# Fitting a minibinder to an exposed strand of FdhD

An exposed β-strand poses a two-part chemical problem. Its backbone needs precisely placed hydrogen-bond partners, while the side chains around it offer a mix of greasy surfaces and charges. The target here is FdhD, a bacterial formate dehydrogenase accessory sulfurtransferase, and the site surrounds such a strand with leucines, isoleucines, glutamate, lysine and arginines. All structures and binding effects described here come from computation, not measurement.

Target sequence: MANRDQQSPPSRAGPSPIAPGVSPGTPEARTPGSRRGRMLAESAAVEEWLVWLEVNGEPAVTWMCTPGQLEELATGWLHGEGYIESLDDLIKLRPCATDLGFWAEVKPERVTLVKGESRRRVLASGCGAVSTFLADPQAVQHASARGEPPPAETLRALFKELFARGARYNETGGIHAAALTDNTALEFHAEDIGRHNAVDKVIGAAVIARQPIAGRGLLVTGRISAELAYKAARAGLAYVATPSVPSTLALTIAQRSGMVLVGRAVSGTPHIHRPET

Starting minibinder, 94 residues: MRLFLFVFLVNFPEDNVVVVFRLYREPSPDPDGPDTYLLSVREYEDGRPDDPYEVAAADSMAAVIDAAIAAAEPDSPVLRALRELREWYDEEFR

Predicted structure:
């Protein structure tokens, strides 16, 4: 073998430029009361990168994502797929020097468990990542911790804070956000062009910080898809809320897991979908 | 204007510590001058995140890692993680 001048992982050619034209936080005059004027004055396009992940030397996923919080994205994805149950199962995330990607090192027994499960590959709608449900979505193995969404006025205030924190949204206008909450404050926050990636980022942030996820609420800006509901249920979340709506399959997953889904959370009367007793 | 290059995470579960490095490249204001590489670190001790801070800056990736090692507190989790990062660099570029 040659000295150390070659590595198997760097064989992939990645995108040449790492987002060289976009710098969050550039001071700009903003027009807060004019969504149309803001979008026309700043940028019509949002950053999107291809980022790959290998787990213990085997290809796992390639994201189409917003560059940022990539360790949180990877950790949250690993958690949602079952490669890790807690931070103790994650050894290391090593970047590729010549391409946008990671080698995750996890406990080998976790990889054996994931590979021993019967799985269906599912292309997640609108997120650009390939995700896999466990063999039967109706056989959700992780009951959500019990909890309730806050009153409607509190929920609206939390969403107002979510939108206010959106640095990339406030600069470009074309991005999703997610946050965890204890019903009084936002605890973690993430933005991504893919709504499922934003959820993985907030879950991953909590995993890395060893913060409890079970019993917390998840706020998202997009529709609650089946994949999103599955990720939330696996994390033990008490509820997921959106200004949009859940899908019918998301409602089925939430019913099986004991999780509450809240649609139309910002305007009018929220639609609260409680699981049956 | 700094450009993000990569993130590196190392978990030390026996110490309940996670160390996260971020590397950035900042173009020189002098068009003929070298870019600056900036290495930032964040620690999670017992799950509590510290504020991130710049641990070193230098004119190459190798130099910024070596400067960070030289500045790190002896026997610290950050030093242990920097040695992992140095090994990664040696594997990727040698």
């Amino acid at each position: 073998m040659a000295n150390r001048d070659q590595q198997s992982p760097p064989s992939r050619a990645g995108p040449s430029p790492i987002a060289p034209g976009v710098s969050p936080g550039t001071p700009e005059a903003r027009t807060p009361g004019s969504r149309r004027g803001r979008m026309l004055a700043e940028s019509a396009a949002v950053e999107e990168w291809l980022v790959w992940l290998e787990v213990n030397g085997e290809p796992a996923v390639t994201w189409m994502c917003t560059p940022g919080q990539l360790e949180e994205l990877a950790t949250g994805w690993l958690h949602g797929e079952g490669y890790i149950e807690s931070l103790d199962d994650l050894i290391k995330l090593r970047p590729c020097a010549t391409d946008l990607g990671f080698w995750a090192e996890v406990k080998p027994e976790r990889v054996t468990l994931v590979k021993g499960e019967s799985r269906r590959r599912v292309l997640a709608s609108g997120c650009g990542a390939v995700s896999t449900f466990l063999a039967d979505p109706q056989a959700v193995q992780h009951a959500s911790a019990r909890g309730e969404p806050p009153p409607a006025e509190t929920l609206r205030a939390l969403f107002k804070e979510l939108f206010a924190r959106g640095a990339r949204y406030n600069e470009t206008g074309g991005i999703h956000a997610a946050a965890l909450t204890d019903n009084t404050a936002l605890e973690f926050h993430a933005e991504d062009i893919g709504r499922h990636n934003a959820v993985d980022k907030v879950i991953g942030a909590a995993v890395i910080a060893r913060q409890p996820i079970a019993g917390r609420g998840l706020l998202v800006t997009g529709r609650i898809s089946a994949e999103l509901a599955y990720k939330a249920a696996r994390a033990g979340l008490a509820y997921v809320a959106t200004p949009s709506v859940p899908s019918t399959l998301a409602l089925t997953i939430a019913q099986r897991s004991g999780m509450v889904l809240v649609g139309r959370a910002v305007s009018g009367t929220p639609h609260i979908h409680r699981p049956e007793t | 204007m700094r450009l993000f290059l990569f993130v590196f995470l190392v978990n030390f579960p026996e110490d309940n510590v996670v160390v996260v490095f971020r590397l950035y490249r900042e173009p020189s204001p002098d068009p003929d001058g070298p870019d600056t590489y900036l290495l930032s670190v964040r620690e999670y001790e017992d799950g509590r995140p510290d504020d991130p801070y710049e641990v070193a800056a230098a004119d190459s990736m190798a130099a910024v890692i070596d400067a960070a090692i030289a500045a790190a507190e002896p026997d610290s989790p950050v030093l242990r993680a920097l040695r992992e990062l140095r090994e990664w660099y040696d594997e990727e570029f040698r």

The binder's first strand pairs with the target's, binder Leu9 and Asn11 making backbone hydrogen bonds with target Leu93 and Ile91. The binder's second helix covers target Lys92, Arg94, Pro95 and Ala97. Each trial changes the working design, the best-ranked sequence up to that point.

## 1. F8V/R94E

Binder Phe8, on the first strand, rests against target Lys92, Arg94 and Pro95. The binder's own Arg94, its last residue, has no lasting target contact.

The variant ranks far worse and is dropped. It has no reliably predicted pose, so there are no new contacts to inspect. Valine may be too short to cover the patch beneath Phe8, though the charge reversal could also contribute.

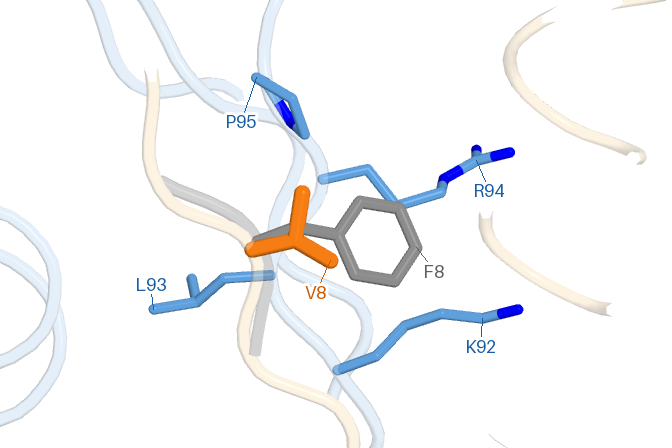
F8V beside target Lys92, Arg94 and Pro95, with the old side chain gray, the new one orange and target residues blue. The close-ups each come from a single predicted structure, whose polar contacts are dashed; some don't hold up in repeat predictions, and the text doesn't count them.

## 2. N11R

Besides pairing with and touching target Ile91, binder Asn11 hydrogen-bonds to the backbone of target Leu87 and Leu90.

This single change ranks far worse, so Asn11 stays. The binder can no longer be placed with confidence. A short amide probably fits those backbone groups in a way that long, charged arginine cannot.

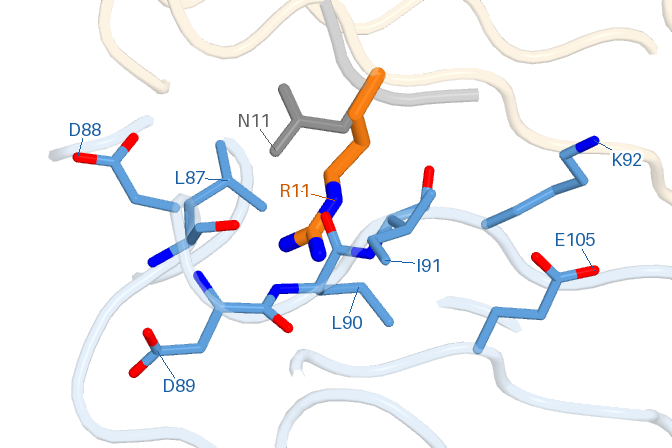
N11R laid onto the earlier pose, near target Leu87, Leu90 and Ile91.

## 3. V10E/V20F/E91Y

In the binder's sheet, Val10 grazes target Ile91 and Lys92, and Val20 touches target Glu71. Binder Glu91, on the second helix, forms a salt bridge with target Arg94.

Together the changes rank far worse, and none is kept. The binder sits differently, with Glu10 bridging to target Arg94, Phe20 reaching Glu71 and Ile208, and Tyr91 finding no stable partner. New contacts need not mean a better design, and here they may come at the expense of the original fit.

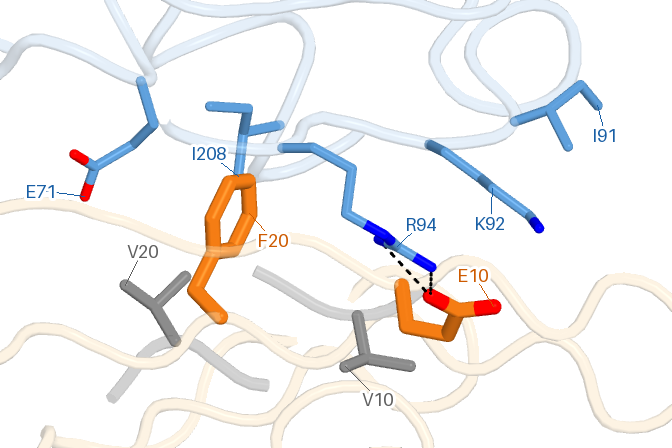
V10E and V20F with target Glu71, Ile91, Lys92, Arg94 and Ile208.

## 4. E84Y

Binder Glu84, on the second helix, pairs its charge with target Lys92.

The ranking is essentially unchanged, and Glu84 stays. In a shifted pose, binder Tyr84 and Val10 lie against Lys92, while binder Trp88 loses target Arg94. Packing along the lysine may make up for the lost salt bridge.

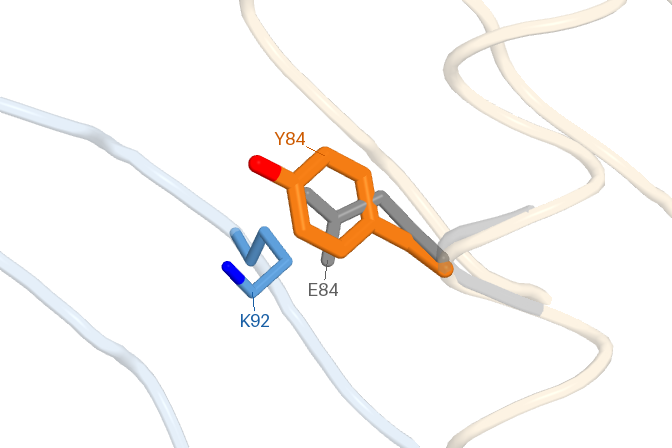
E84Y beside target Lys92, with the old binder laid onto the new pose.

## 5. F6I/Y44F/E91Y

Binder Phe6, on the first strand, touches target Pro95, and Tyr44, on the third, covers target Ile208 and Ala209. Binder Glu91 bridges to target Arg94.

The result ranks worse and is set aside. Although the pose shifts, Ile6 and Phe44 keep the same partners, whereas Tyr91 again has none. The missing salt bridge is a plausible cause, but the three changes cannot be separated.

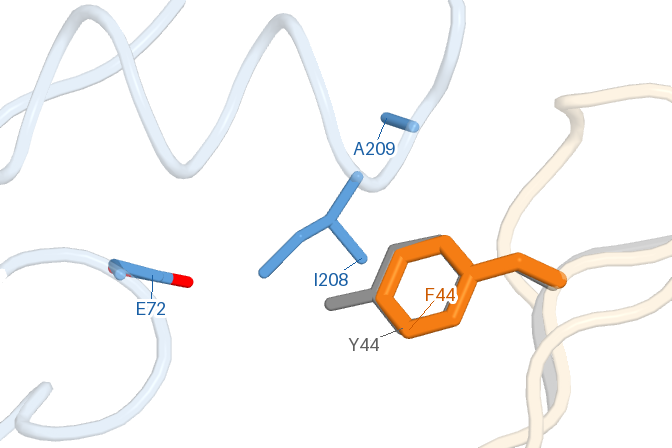
Y44F with target Glu72, Ile208 and Ala209.

## 6. V20I/E92Q

Binder Val20, on the second strand, touches target Glu71. On the second helix, binder Glu92 forms a salt bridge with target Arg94, hydrogen-bonds to the Ala97 backbone, and lies against Ala97 and Trp103.

This pair ranks better and enters the working design. Ile20 still meets Glu71, and Gln92 keeps everything except the salt bridge. The pose shifts, taking binder Leu9 off target Ile208. Isoleucine may fill space better, or a neutral amide may be easier to bury than a carboxylate.

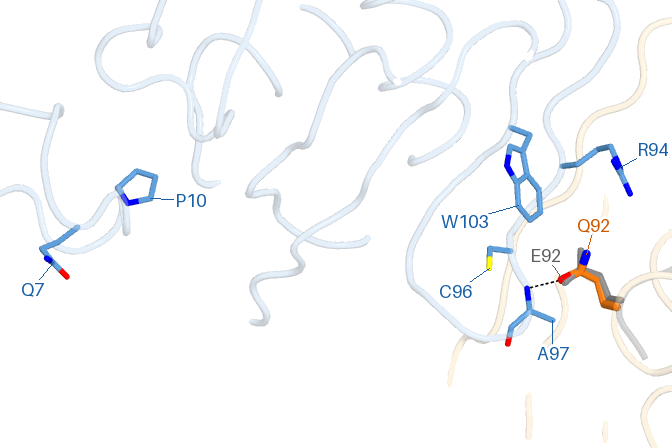
E92Q with target Arg94, Cys96, Ala97 and Trp103.

## 7. F8T/Q92K

Binder Phe8 now covers target Arg94 and Pro95. Binder Gln92 bonds to the backbone of target Ala97 and touches Ala97 and Trp103.

The variant ranks worse, leaving the working design intact. Thr8 reaches only Pro95, and Lys92 keeps its packing but loses the hydrogen bond. Binder Leu9 regains target Ile208, but Trp88 loses Ala97 and the Glu91 salt bridge breaks. Reduced coverage and a positive charge near target Arg94 could both hurt.

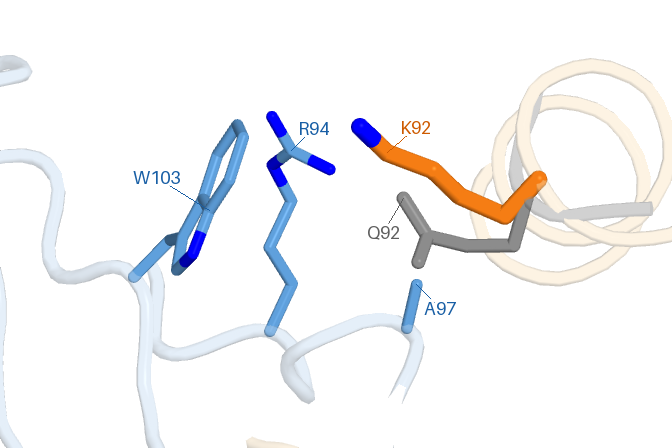
Q92K near target Arg94, Ala97 and Trp103, with the old binder laid onto the new pose.

## 8. F4Y/W88E

Binder Phe4, on the first strand, contacts target Trp49 and Leu70. Binder Trp88, on the second helix, spans target Arg94, Pro95 and Ala97 and hydrogen-bonds to the Pro95 backbone.

These changes rank far worse and are discarded. Tyr4 moves to target Pro20. Glu88 forms a salt bridge with Arg94 while binder Glu91 loses its own, and binder Gln92 picks up a bond to the Pro95 backbone. These polar contacts probably cannot replace the lost aromatic packing.

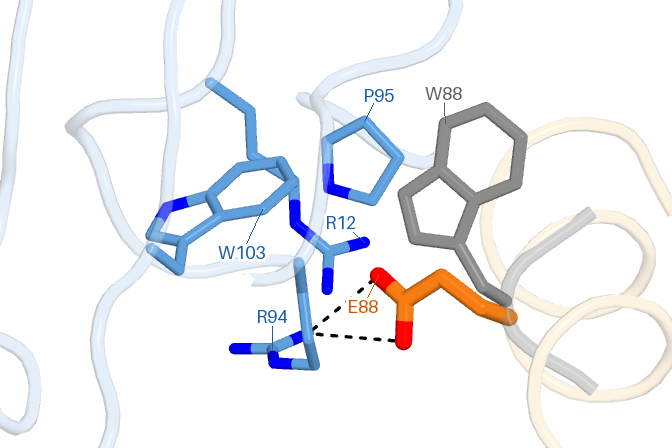
W88E near target Arg94, Pro95 and Trp103, with the old binder laid onto the new pose.

## 9. V7Q/F8H

On the binder's pairing strand, Val7 touches target Glu71 and Phe102, and Phe8 touches target Arg94 and Pro95.

The pair ranks far worse and is not kept. No dependable pose emerges. Making two neighbouring hydrophobic residues more polar may undermine the packing that supports the strand.

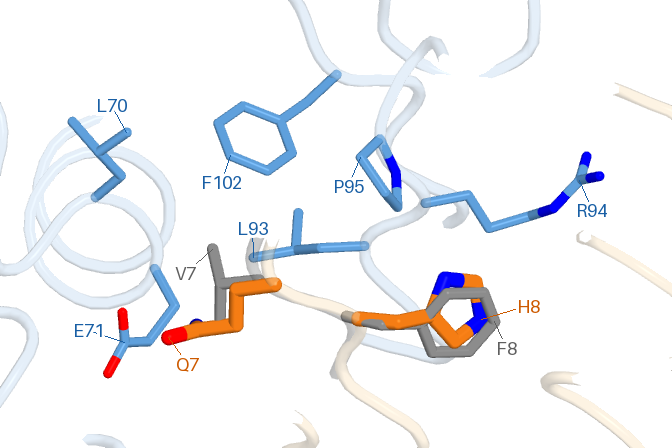
V7Q/F8H laid onto the earlier pose, with target Glu71, Arg94, Pro95 and Phe102.

## 10. N16R

Binder Asn16, on the second strand, touches target Arg210 and hydrogen-bonds to it.

Arginine ranks better and is carried forward. In the shifted pose, Arg16 lies against Arg210, bringing two positive charges together without the hydrogen bond. Arginines can stack their flat ends, but the contacts do not explain the gain.

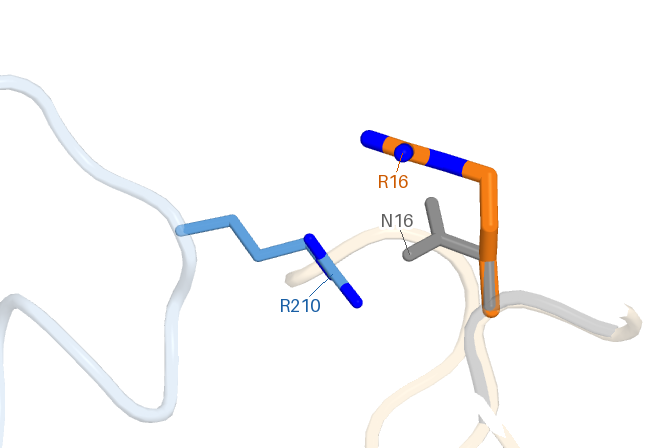
N16R beside target Arg210, with the old binder laid onto the new pose.

## 11. L3H/L5V

Binder Leu3 and Leu5 sit early in the first strand, neither in persistent contact with the target.

The variant ranks about level, and both leucines stay. His3 and Val5 make no steady contact either, which may explain the tolerance, although the pose shifts and binder Leu9 loses target Glu71.

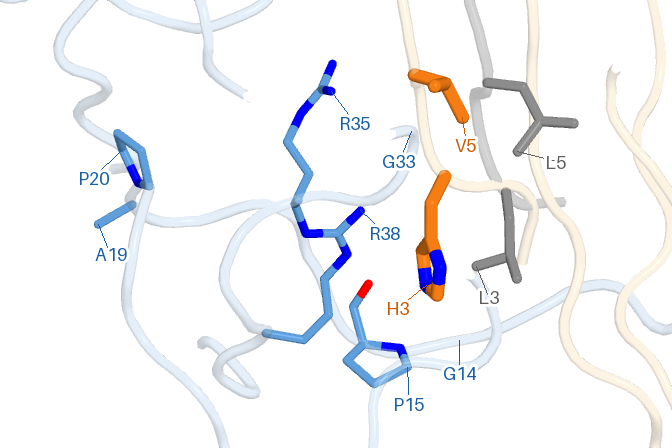
L3H/L5V with target Pro15, Pro20, Arg35 and Arg38.

## 12. F4L/E91M

Binder Phe4 lies against target Trp49 and Leu70, while binder Glu91 pairs with target Arg94.

This combination ranks worse and is dropped. The pose shifts, and neither Leu4 nor Met91 holds a target contact. Either loss could matter, since leucine has less reach than phenylalanine and methionine has no charge.

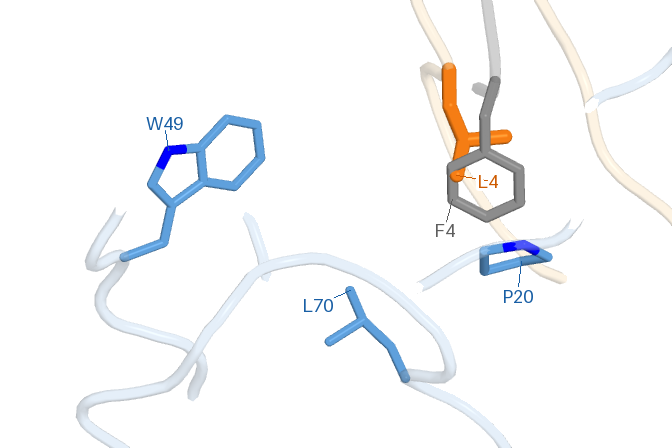
F4L with target Pro20, Trp49 and Leu70.

## 13. F8W/R22K

Binder Phe8 covers target Arg94 and Pro95. Binder Arg22, on the second strand, forms a salt bridge with target Glu71.

The variant ranks far worse, so neither change survives. Trp8 and Lys22 retain those partners, but binder Leu9 loses Glu71, and binder Trp88 and Glu91 both lose Arg94. The larger ring may crowd that arginine away from the helix, though an effect of Lys22 cannot be excluded.

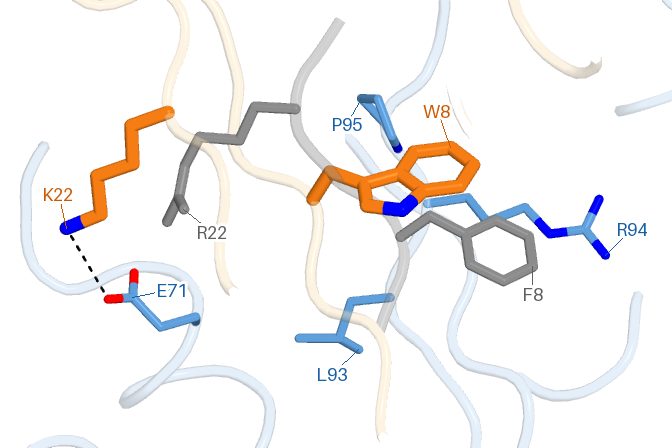
F8W/R22K with target Glu71, Leu93, Arg94 and Pro95.

## 14. F8M/P13A/Y53R

Binder Phe8 rests on target Arg94 and Pro95. Binder Pro13, in a loop, brushes target Asp88 and Arg210, and binder Tyr53, on the fourth strand, has no regular target contact.

The trio ranks better, and all three are kept. Met8 holds both partners, Ala13 brushes only Asp88, and Arg53 makes no steady contact. As the pose shifts, binder Leu9 trades target Glu71 for Ile208. Flexible methionine may mould itself to the patch, but the other changes could share the credit.

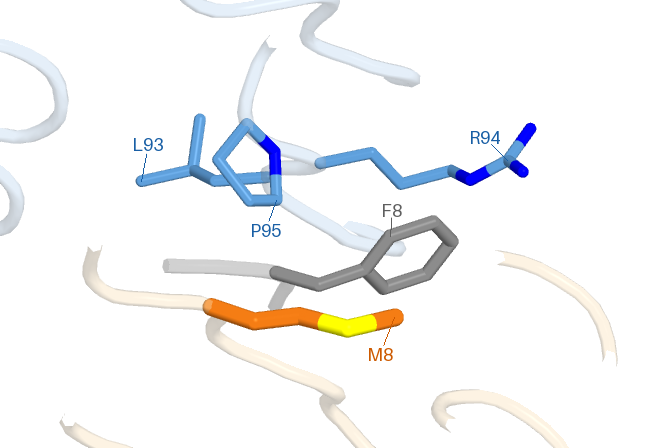
F8M with target Leu93, Arg94 and Pro95.

## What this site asks of a binder

The best design carries F8M/P13A/N16R/V20I/Y53R/E92Q. It ranks far better than the start, and its interface is predicted with confidence.

Final sequence: MRLFLFVMLVNFAEDRVVVIFRLYREPSPDPDGPDTYLLSVREYEDGRPDDPREVAAADSMAAVIDAAIAAAEPDSPVLRALRELREWYDEQFR

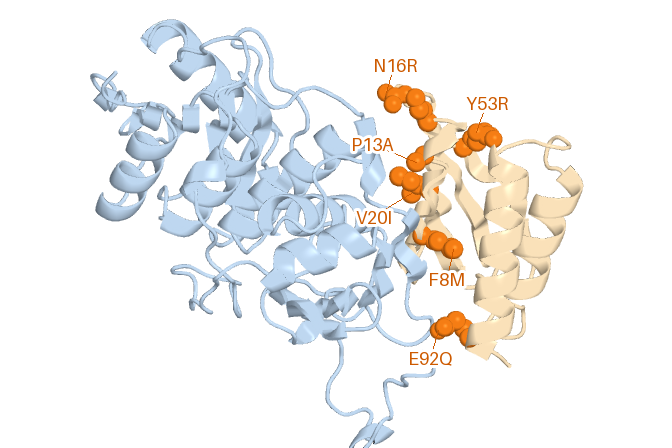
The final complex, with the target pale blue, the binder pale orange and side chains that differ from the start as orange spheres.

The predictions favor a binder strand paired through Leu9 and Asn11, with the asparagine also bonding to the backbone of target Leu87 and Leu90. Hydrophobic binder residues line this strand: Phe4, Phe6, Val7, and methionine or phenylalanine at position 8. Variants with valine, threonine, histidine or tryptophan at 8 all rank lower, though always alongside another change.

On the binder's helix, they favor Trp88 over target Pro95, Glu91 opposite target Arg94, and a neutral, hydrogen-bonding Gln92 at target Ala97. Position 84 accepts glutamate or tyrosine. In the binder's sheet, Arg22 meets target Glu71, Tyr44 covers target Ile208 and Ala209, and arginine outranks asparagine at 16.

The predictions argue against arginine at binder position 11 and, less directly, against making positions 7 and 8 polar, replacing Phe4 or Trp88, or removing the charge at 91.